The target is an acyl dehydratase from Mesotoga: MKFEDFFVGQSFSTRRKITAEMVDSFANLTGDRNPVHTDEEFARKSRFGRRIAHGMLSVGIISAILGNEFPGPGSIYMKQEVRFLKPIFLEEEVLITIEILEIKVEKKRLSVRTTVEKNNGEMAVDGEALLLFEGE

The starting antibody Fv, numbered sequentially along each chain: VH: QVQLQQSGPELVKPGASVKMSCKASGYTFTGYLIGWVKQRTGQGLEWIGEIFPGKGIAYYNEKFKDKATLTADKSSNTAYMQLSSLTSEDSAVYFCARKERALGYAMGYWGQGTTVTVSS VL: DIELTQSPASLSASVGETVTITCRASGNVFTHLAWYQQKQGKSPQLLVYKASNLADGVPSRFSGSGSGTQYSLKINSLQPEDFGSYYCQHLVTFPQYTFGGGTKLEIK

Modelled complex:
Amino acid sequence: MKFEDFFVGQSFSTRRKITAEMVDSFANLTGDRNPVHTDEEFARKSRFGRRIAHGMLSVGIISAILGNEFPGPGSIYMKQEVRFLKPIFLEEEVLITIEILEIKVEKKRLSVRTTVEKNNGEMAVDGEALLLFEGE
Amino acid sequence: QVQLQQSGPELVKPGASVKMSCKASGYTFTGYLIGWVKQRTGQGLEWIGEIFPGKGIAYYNEKFKDKATLTADKSSNTAYMQLSSLTSEDSAVYFCARKERALGYAMGYWGQGTTVTVSS
Amino acid sequence: DIELTQSPASLSASVGETVTITCRASGNVFTHLAWYQQKQGKSPQLLVYKASNLADGVPSRFSGSGSGTQYSLKINSLQPEDFGSYYCQHLVTFPQYTFGGGTKLEIK
């Protein structure tokens, strides 16, 4: 993609399954072993009733999509605001959507909405990223 | 009042090309995606692709990427679709429609359709 | 690619009846599903967007529901103007926005 090709309202969506392996790997990698993520019995007794994914795992997946798919290679992450609205359960499939909100041509920057939806359409994650685009 | 006015019927020969138009009025043409849909007689609806007239950027269903070419003319508020290498399979009604970002990109306003008939 | 299977393919009903048309997706469409009505010889018209939201001007006797892979359009108290064809469409997997095969609703 060339910077000149982007437009406000342009969007990209992709499906991802949030697996137990991903959650366990994220806990090991980051040291975030909060038992709501890592301990079946603790999570069962919690307000969630099941183990849940780290909210920040979702942001990591968003980062990968921004860099690999849309806007794609050349994207440089400058800022991310995020709200965690609903839990994502292990083995749940989610829809991740990136939508261009604003284009700053002078500085080659994109503001994008970053969302994660559950299968019933509920918003689990809603956020906004600012990117510098140094692609073609 | 949003309107999409499509060009009239086309009778064309196999192997030829045809270019049809979709003239927009009642809104800012360059601000909305225009989708294109095929419907063969007695058949369902089939997604062809879409164009953003503000940038002239088109996206295609893989099935149609070598068949259809989408363009737009900002000065006349008109989107175009060209079909190439026509066969009897291309005989259909072709619709343009404005996609509604606020409605999850569903198509809220439709043209009346252009009938293309490919005959030998 | 996500395929949409509508059922029934055709349906006969009387004015005043309530009918339900279903749309099954081969993969999750996350409520990104629209319903269109097409009367014979006319353009399609949007009825429902995002699975359950009525488009402007659509009578409240229409309702959409569903999530995941299973979606429905319900028409309460059929009116003469409701007879025609109905199509679902998903808006999830860019750029392959597939339609269902359609349901023809005929007067009994």

Every structure and binding outcome here is a computed prediction, not a measurement.

Q: How does heavy Ile57Val/Tyr105Met rank against the starting design?

A: Above it in predicted binding, so it becomes the incumbent, the design on which further changes are made. Heavy Val57, one carbon smaller than isoleucine, still rests against target Asp5. Heavy Tyr105 hydrogen-bonds to target Glu99 and the Gly9 backbone, whereas methionine finds no lasting partner. The design improves despite losing hydrogen bonds, which the contacts do not explain.

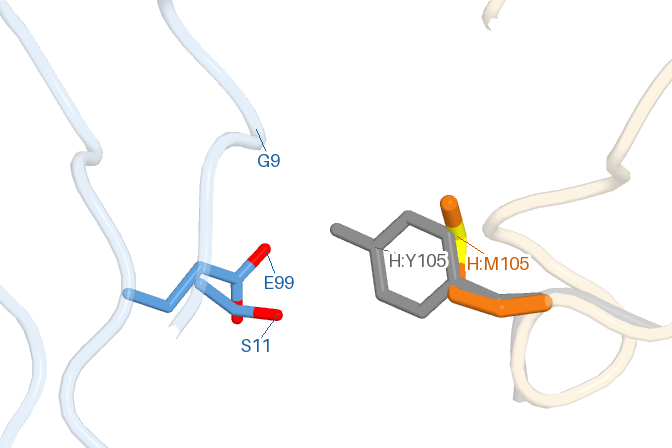
Heavy Tyr105Met, with the old side chain gray, the new one orange, and target Gly9, Ser11 and Glu99 blue. Dashes in these pictures mark polar contacts in a single prediction; the discussion ignores those that don't recur across predictions.

Q: Which binds more strongly, light Phe30Pro/His32Lys or the incumbent?

A: The incumbent, by a wide predicted margin. Light Phe30 lies against target Arg15, Glu93, Val94, Leu95, Lys118 and Asn119, while light His32 touches target Leu95 and hydrogen-bonds to Glu117. The variant cannot be placed reliably. Proline probably cannot cover the same patch, and lysine may lack histidine's geometry, but the effects are not separated.

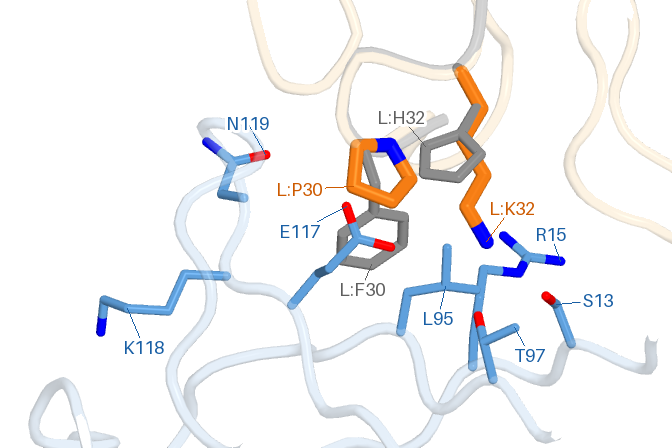
Light Phe30Pro/His32Lys laid onto the incumbent's pose, near target Arg15, Leu95 and Glu117.

Q: What does heavy Lys55Phe with light Thr31Ser do to the bound state?

A: It is predicted to destabilise it greatly. Heavy Lys55 hydrogen-bonds to the target's Glu4 backbone and leans on Phe7; light Thr31 meets target Asn120. The new contacts are uncertain, but phenylalanine's side chain cannot donate that bond, and serine offers less packing surface than threonine.

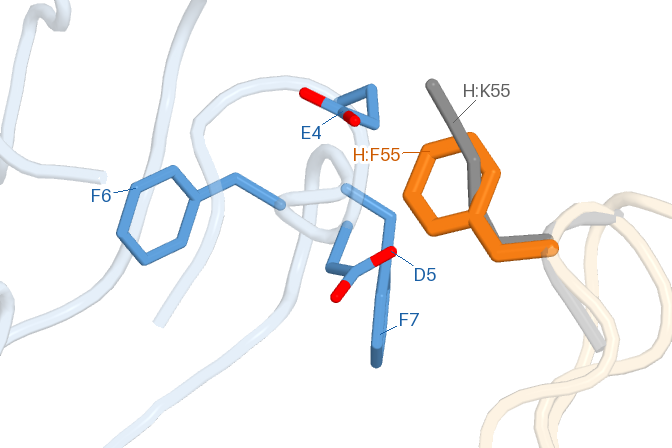
Heavy Lys55Phe superimposed on the incumbent's pose, beside target Glu4, Asp5, Phe6 and Phe7.

Q: Does heavy Val57Thr/Arg101Ser with light Phe30Tyr/Val92Ile bind less or more avidly than the incumbent?

A: Far less avidly, as modelled, with no dependable placement. Serine cannot reproduce the salt bridge from heavy Arg101 to target Glu99, a plausible cost. Yet the trial also adds a hydroxyl to light Phe30, enlarges light Val92 against target Leu95, and makes heavy position 57 polar beside target Asp5, so the cause stays open.

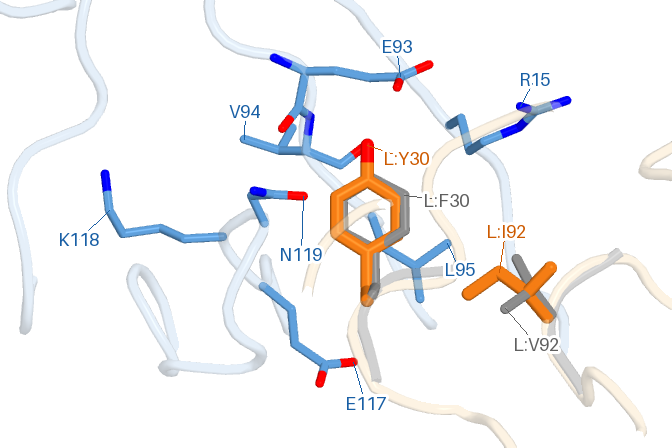
Light Phe30Tyr/Val92Ile laid onto the incumbent's pose, near target Arg15, Leu95 and Asn119.

Q: Assume heavy Phe52Ile/Val57Ile is introduced. Which way does binding move?

A: It is predicted to drop sharply, leaving the new contacts unresolved. In the incumbent, heavy Phe52 meets target Phe7 and heavy Val57 meets target Asp5. Isoleucine at 57 already fits in the starting design, so suspicion falls more on losing the aromatic pairing.

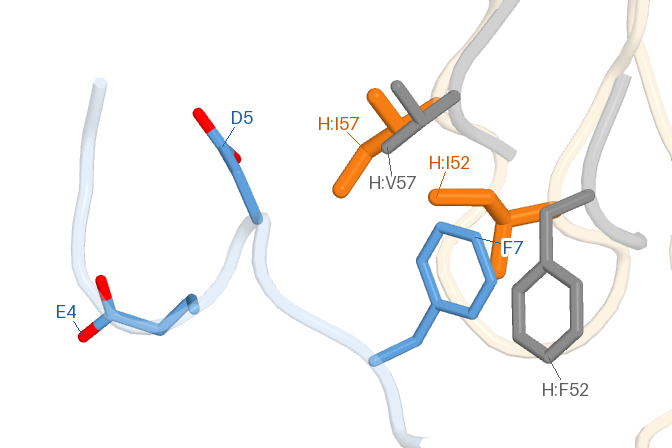
Heavy Phe52Ile/Val57Ile with target Glu4, Asp5 and Phe7.

Q: Is heavy Lys55Leu/Val57Met/Tyr59Val with light Asn28Gln affinity-enhancing, affinity-reducing or neutral?

A: Strongly affinity-reducing in the prediction, with no trustworthy pose. Heavy Lys55, heavy Tyr59 and light Asn28 hydrogen-bond to the target's Glu4 backbone, Gln10 and Asn119, respectively. Leucine and valine side chains cannot do this, and glutamine may overreach. Methionine also puts a longer chain beside target Asp5.

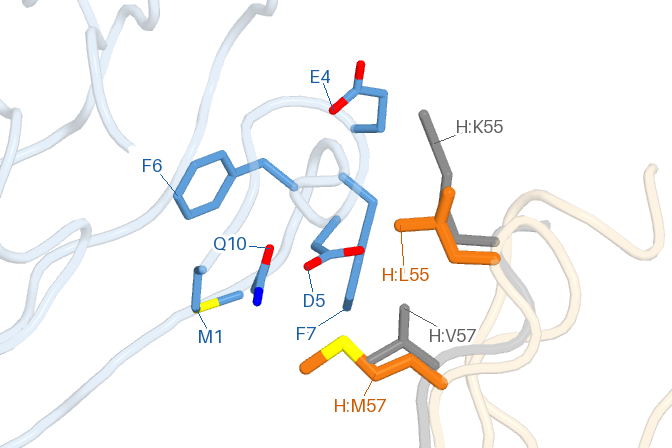
Heavy Lys55Leu/Val57Met near target Glu4, Asp5, Phe7 and Gln10.

Q: Where does heavy Phe52Tyr with light Leu33Val rank against the incumbent?

A: Below it in predicted binding. Heavy Tyr52 keeps the contact with target Phe7, which heavy Tyr59 now touches too. Light position 33 has no steady contact before or after. The contacts do not explain the decline; the added hydroxyl or altered packing within the antibody might.

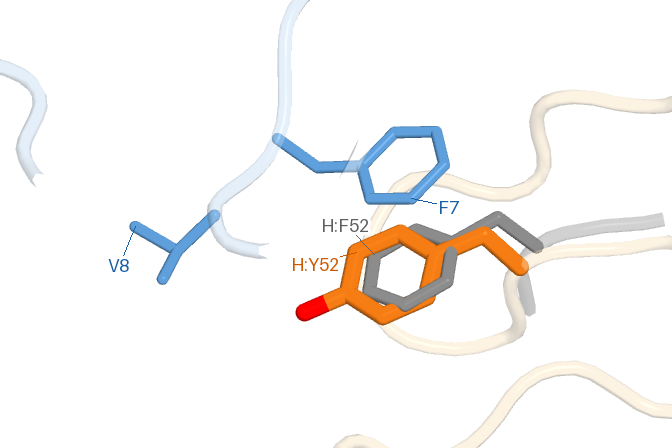
Heavy Phe52Tyr beside target Phe7 and Val8.

Q: Which binds more strongly, the incumbent or heavy Phe52Val/Val57Ile with light Thr31Asn/Val92Phe?

A: The incumbent is predicted to be much stronger, and the variant has no reliable placement. It removes the ring facing target Phe7, introduces one where light Val92 meets target Leu95, and alters the partners of target Asp5 and Asn120. A gap at one site and crowding at another could both contribute.

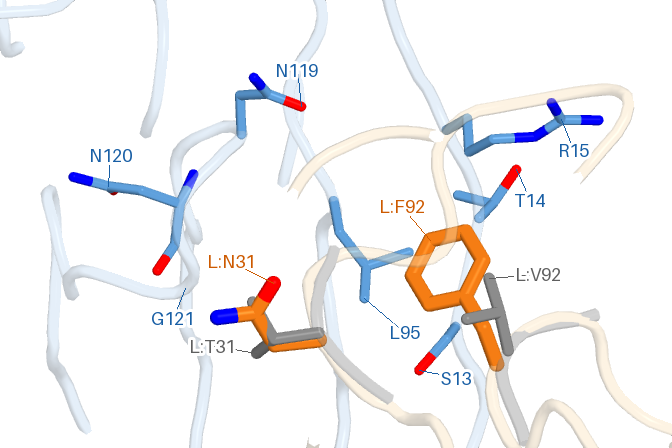
Light Thr31Asn/Val92Phe superimposed on the incumbent's pose, near target Arg15, Leu95 and Asn120.

Q: How does heavy Phe52Tyr/Val57Ile/Met105Tyr with light Phe94Pro affect the bound state?

A: The modelled complex is greatly destabilised. Heavy Tyr52 and Ile57 keep their partners, target Phe7 and Asp5. Heavy Tyr105 regains its bond to the target's Gly9 backbone, though not to Glu99, and light Pro94 grazes target Ser11. These contacts do not account for the loss, but the trial does undo the first trial's changes and repeat Tyr52.

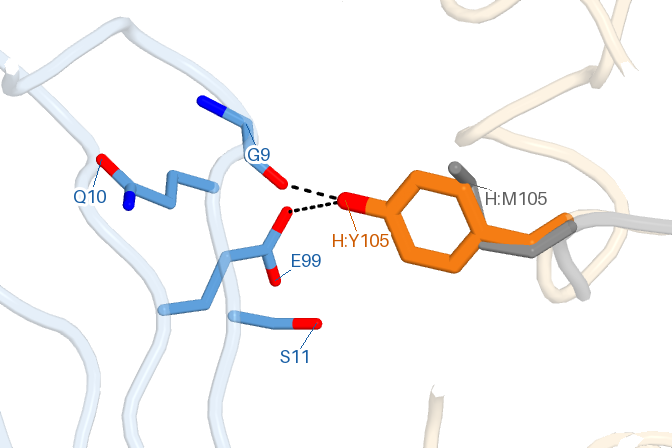
Heavy Met105Tyr with target Gly9, Gln10, Ser11 and Glu99.

Q: Would you expect heavy Gly104Tyr/Met105Tyr/Gly108Ala with light Thr93Asn to bind less or more avidly?

A: Much less avidly, by prediction, and without a settled pose. None of these heavy residues steadily contacts the target in the incumbent, and light Thr93 only brushes target Arg15. Replacing two glycines and adding two large rings may reshape CDR-H3, the loop that carries heavy Arg101.

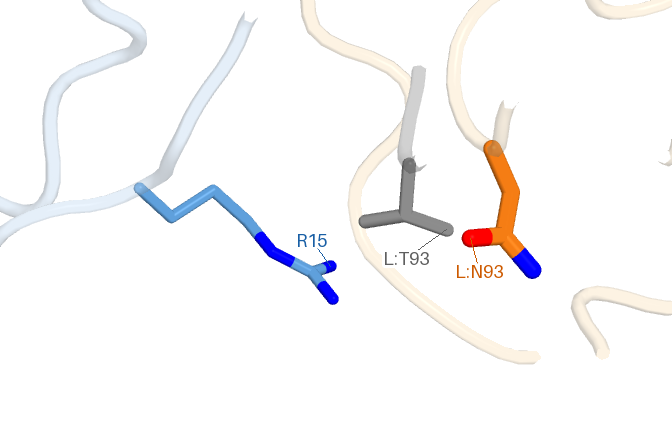
Light Thr93Asn beside target Arg15.

Q: Suppose heavy Phe52Ile/Tyr59Trp and light Asn28Ile/Thr93Asn are introduced. Does binding rise, drop or hold?

A: It is predicted to drop steeply, and the new contacts are unknown. Besides changing light Thr93 near target Arg15, the trial removes the ring against target Phe7, the hydroxyl available to target Gln10, and the amide facing target Asn119. Any of these losses could matter.

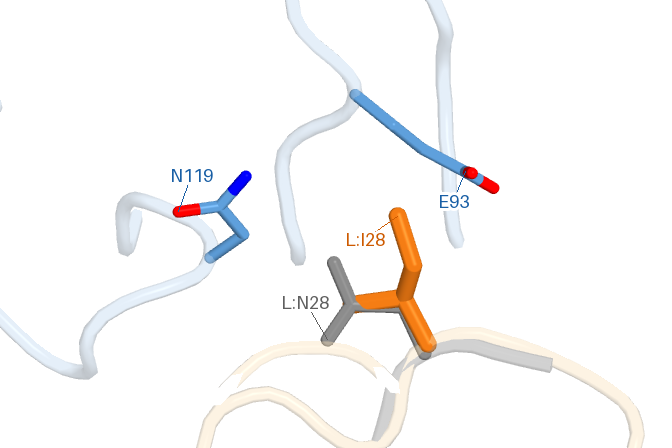
Light Asn28Ile with target Glu93 and Asn119.

Q: Is heavy Ala58Thr/Gly108Ala with light Thr93Asn/Phe94Pro affinity-enhancing, affinity-reducing or neutral?

A: Affinity-enhancing in the prediction, and all four changes pass into the new incumbent. Light position 93 trades a faint touch on target Arg15 for faint touches along Ser11, Phe12, Ser13 and Thr14. Light Pro94 grazes target Phe12 and Ser13, where phenylalanine has no steady contact. Neither changed heavy position engages the target, although heavy Val57 now reaches target Phe7.

CDR-L3 may sit better along this target strand, but no change is isolated. Three of the four also appear in losing trials, so their company seems to matter.

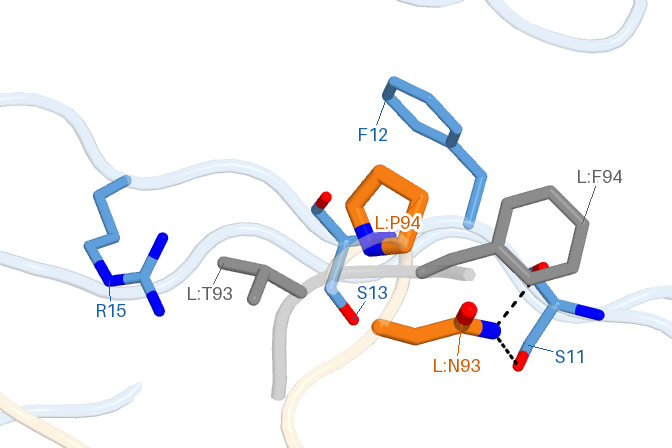
Light Thr93Asn/Phe94Pro with target Ser11, Phe12, Ser13 and Arg15.

Q: How does light Asn28Arg/Phe30Gly/Thr31Val/Pro94Ile rank against this incumbent?

A: Far below it in predicted binding, with no dependable pose. In the incumbent, light Asn28 makes a backbone hydrogen bond with target Arg15 and touches Asn119, while light Thr31 meets target Asn120 and Gly121. Both are altered, as is the proline beside target Phe12 and Ser13. Glycine also strips away light Phe30's broadly contacting ring, probably a major cost.

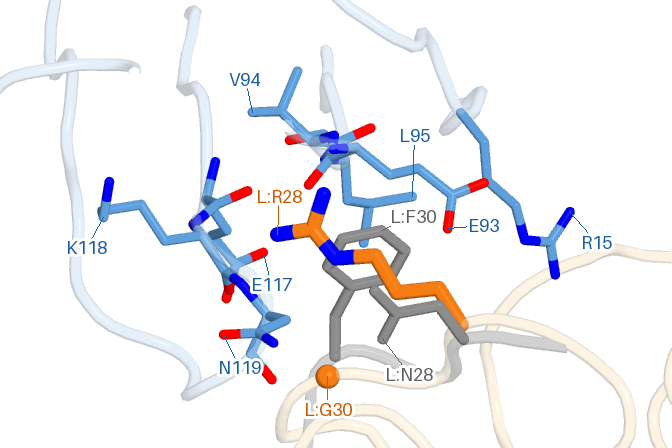
Light Asn28Arg/Phe30Gly laid onto the incumbent's pose, near target Arg15, Leu95 and Asn119.

Q: Which binds more strongly, heavy Leu33Tyr with light Pro94Thr, or the incumbent?

A: The incumbent, by a large computed margin. Heavy Tyr33 meets target Phe7 more fully than leucine does, while light Thr94 brushes only target Ser13. Heavy Lys55 gains contact with target Phe7 but loses its bond to the Phe6 backbone. Heavy Val57 leaves target Asp5, and light His32 stops packing against target Glu117. A local gain may thus disturb the wider fit.

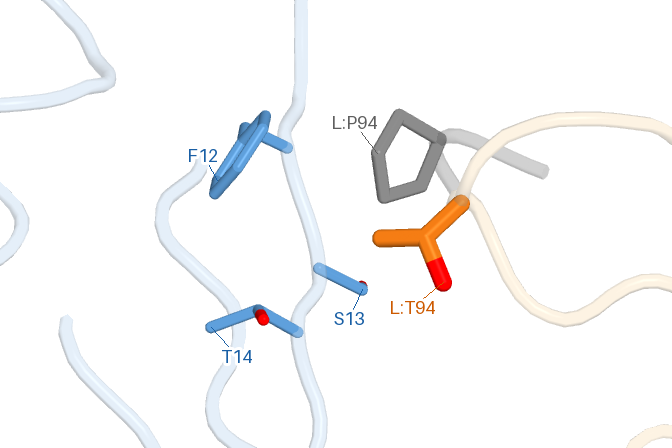
Light Pro94Thr beside target Phe12, Ser13 and Thr14.

Q: What is the impact of light Phe30Trp/Asn93Gln on the bound state?

A: It is predicted to be severely destabilised, with no reliable placement. Both changes keep the general chemistry but add size. Tryptophan may not fit light Phe30's site around target Leu95, and glutamine may be too long beside target Ser11 to Thr14.

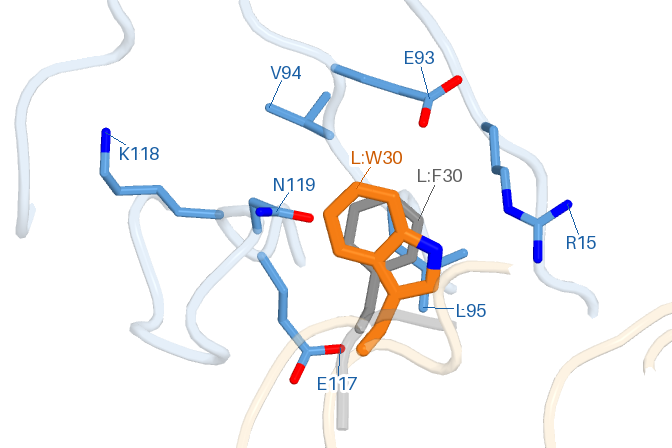
Light Phe30Trp near target Arg15, Leu95, Lys118 and Asn119.

The best design overall carries heavy Ile57Val/Ala58Thr/Tyr105Met/Gly108Ala and light Thr93Asn/Phe94Pro, and is predicted to bind far better than the start: VH: QVQLQQSGPELVKPGASVKMSCKASGYTFTGYLIGWVKQRTGQGLEWIGEIFPGKGVTYYNEKFKDKATLTADKSSNTAYMQLSSLTSEDSAVYFCARKERALGMAMAYWGQGTTVTVSS VL: DIELTQSPASLSASVGETVTITCRASGNVFTHLAWYQQKQGKSPQLLVYKASNLADGVPSRFSGSGSGTQYSLKINSLQPEDFGSYYCQHLVNPPQYTFGGGTKLEIK

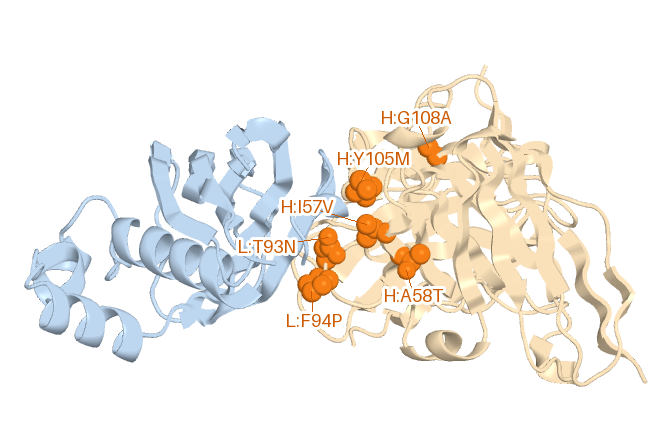
The final complex, with the target pale blue, the binder pale orange, and side chains that differ from the start as orange spheres.

On the heavy chain, the predictions favor phenylalanine at 52 and a compact valine at 57 against target Phe7. Around them they favor polar partners: heavy Lys55 for the target's Glu4 and Phe6 backbone, heavy Tyr59 for target Gln10, and positively charged heavy Arg101 for target Glu99.

On the light chain, they favor a phenylalanine ring at 30 on the patch around target Leu95, flanked by polar Asn28, Thr31 and His32, which meet target Asn119, Asn120 and Glu117. Light Asn93 and Pro94 skim the target's Ser11 to Thr14 strand. Light framework residues Ile2, Ser67 and Gly68 also make contact, though no trial varies them.

The predictions disfavor variants that shrink or enlarge heavy Phe52 or light Phe30, remove the polar partners, or add tyrosines to CDR-H3, even when a hydrogen bond is gained. Since every trial combines changes, each preference at a single position remains an inference.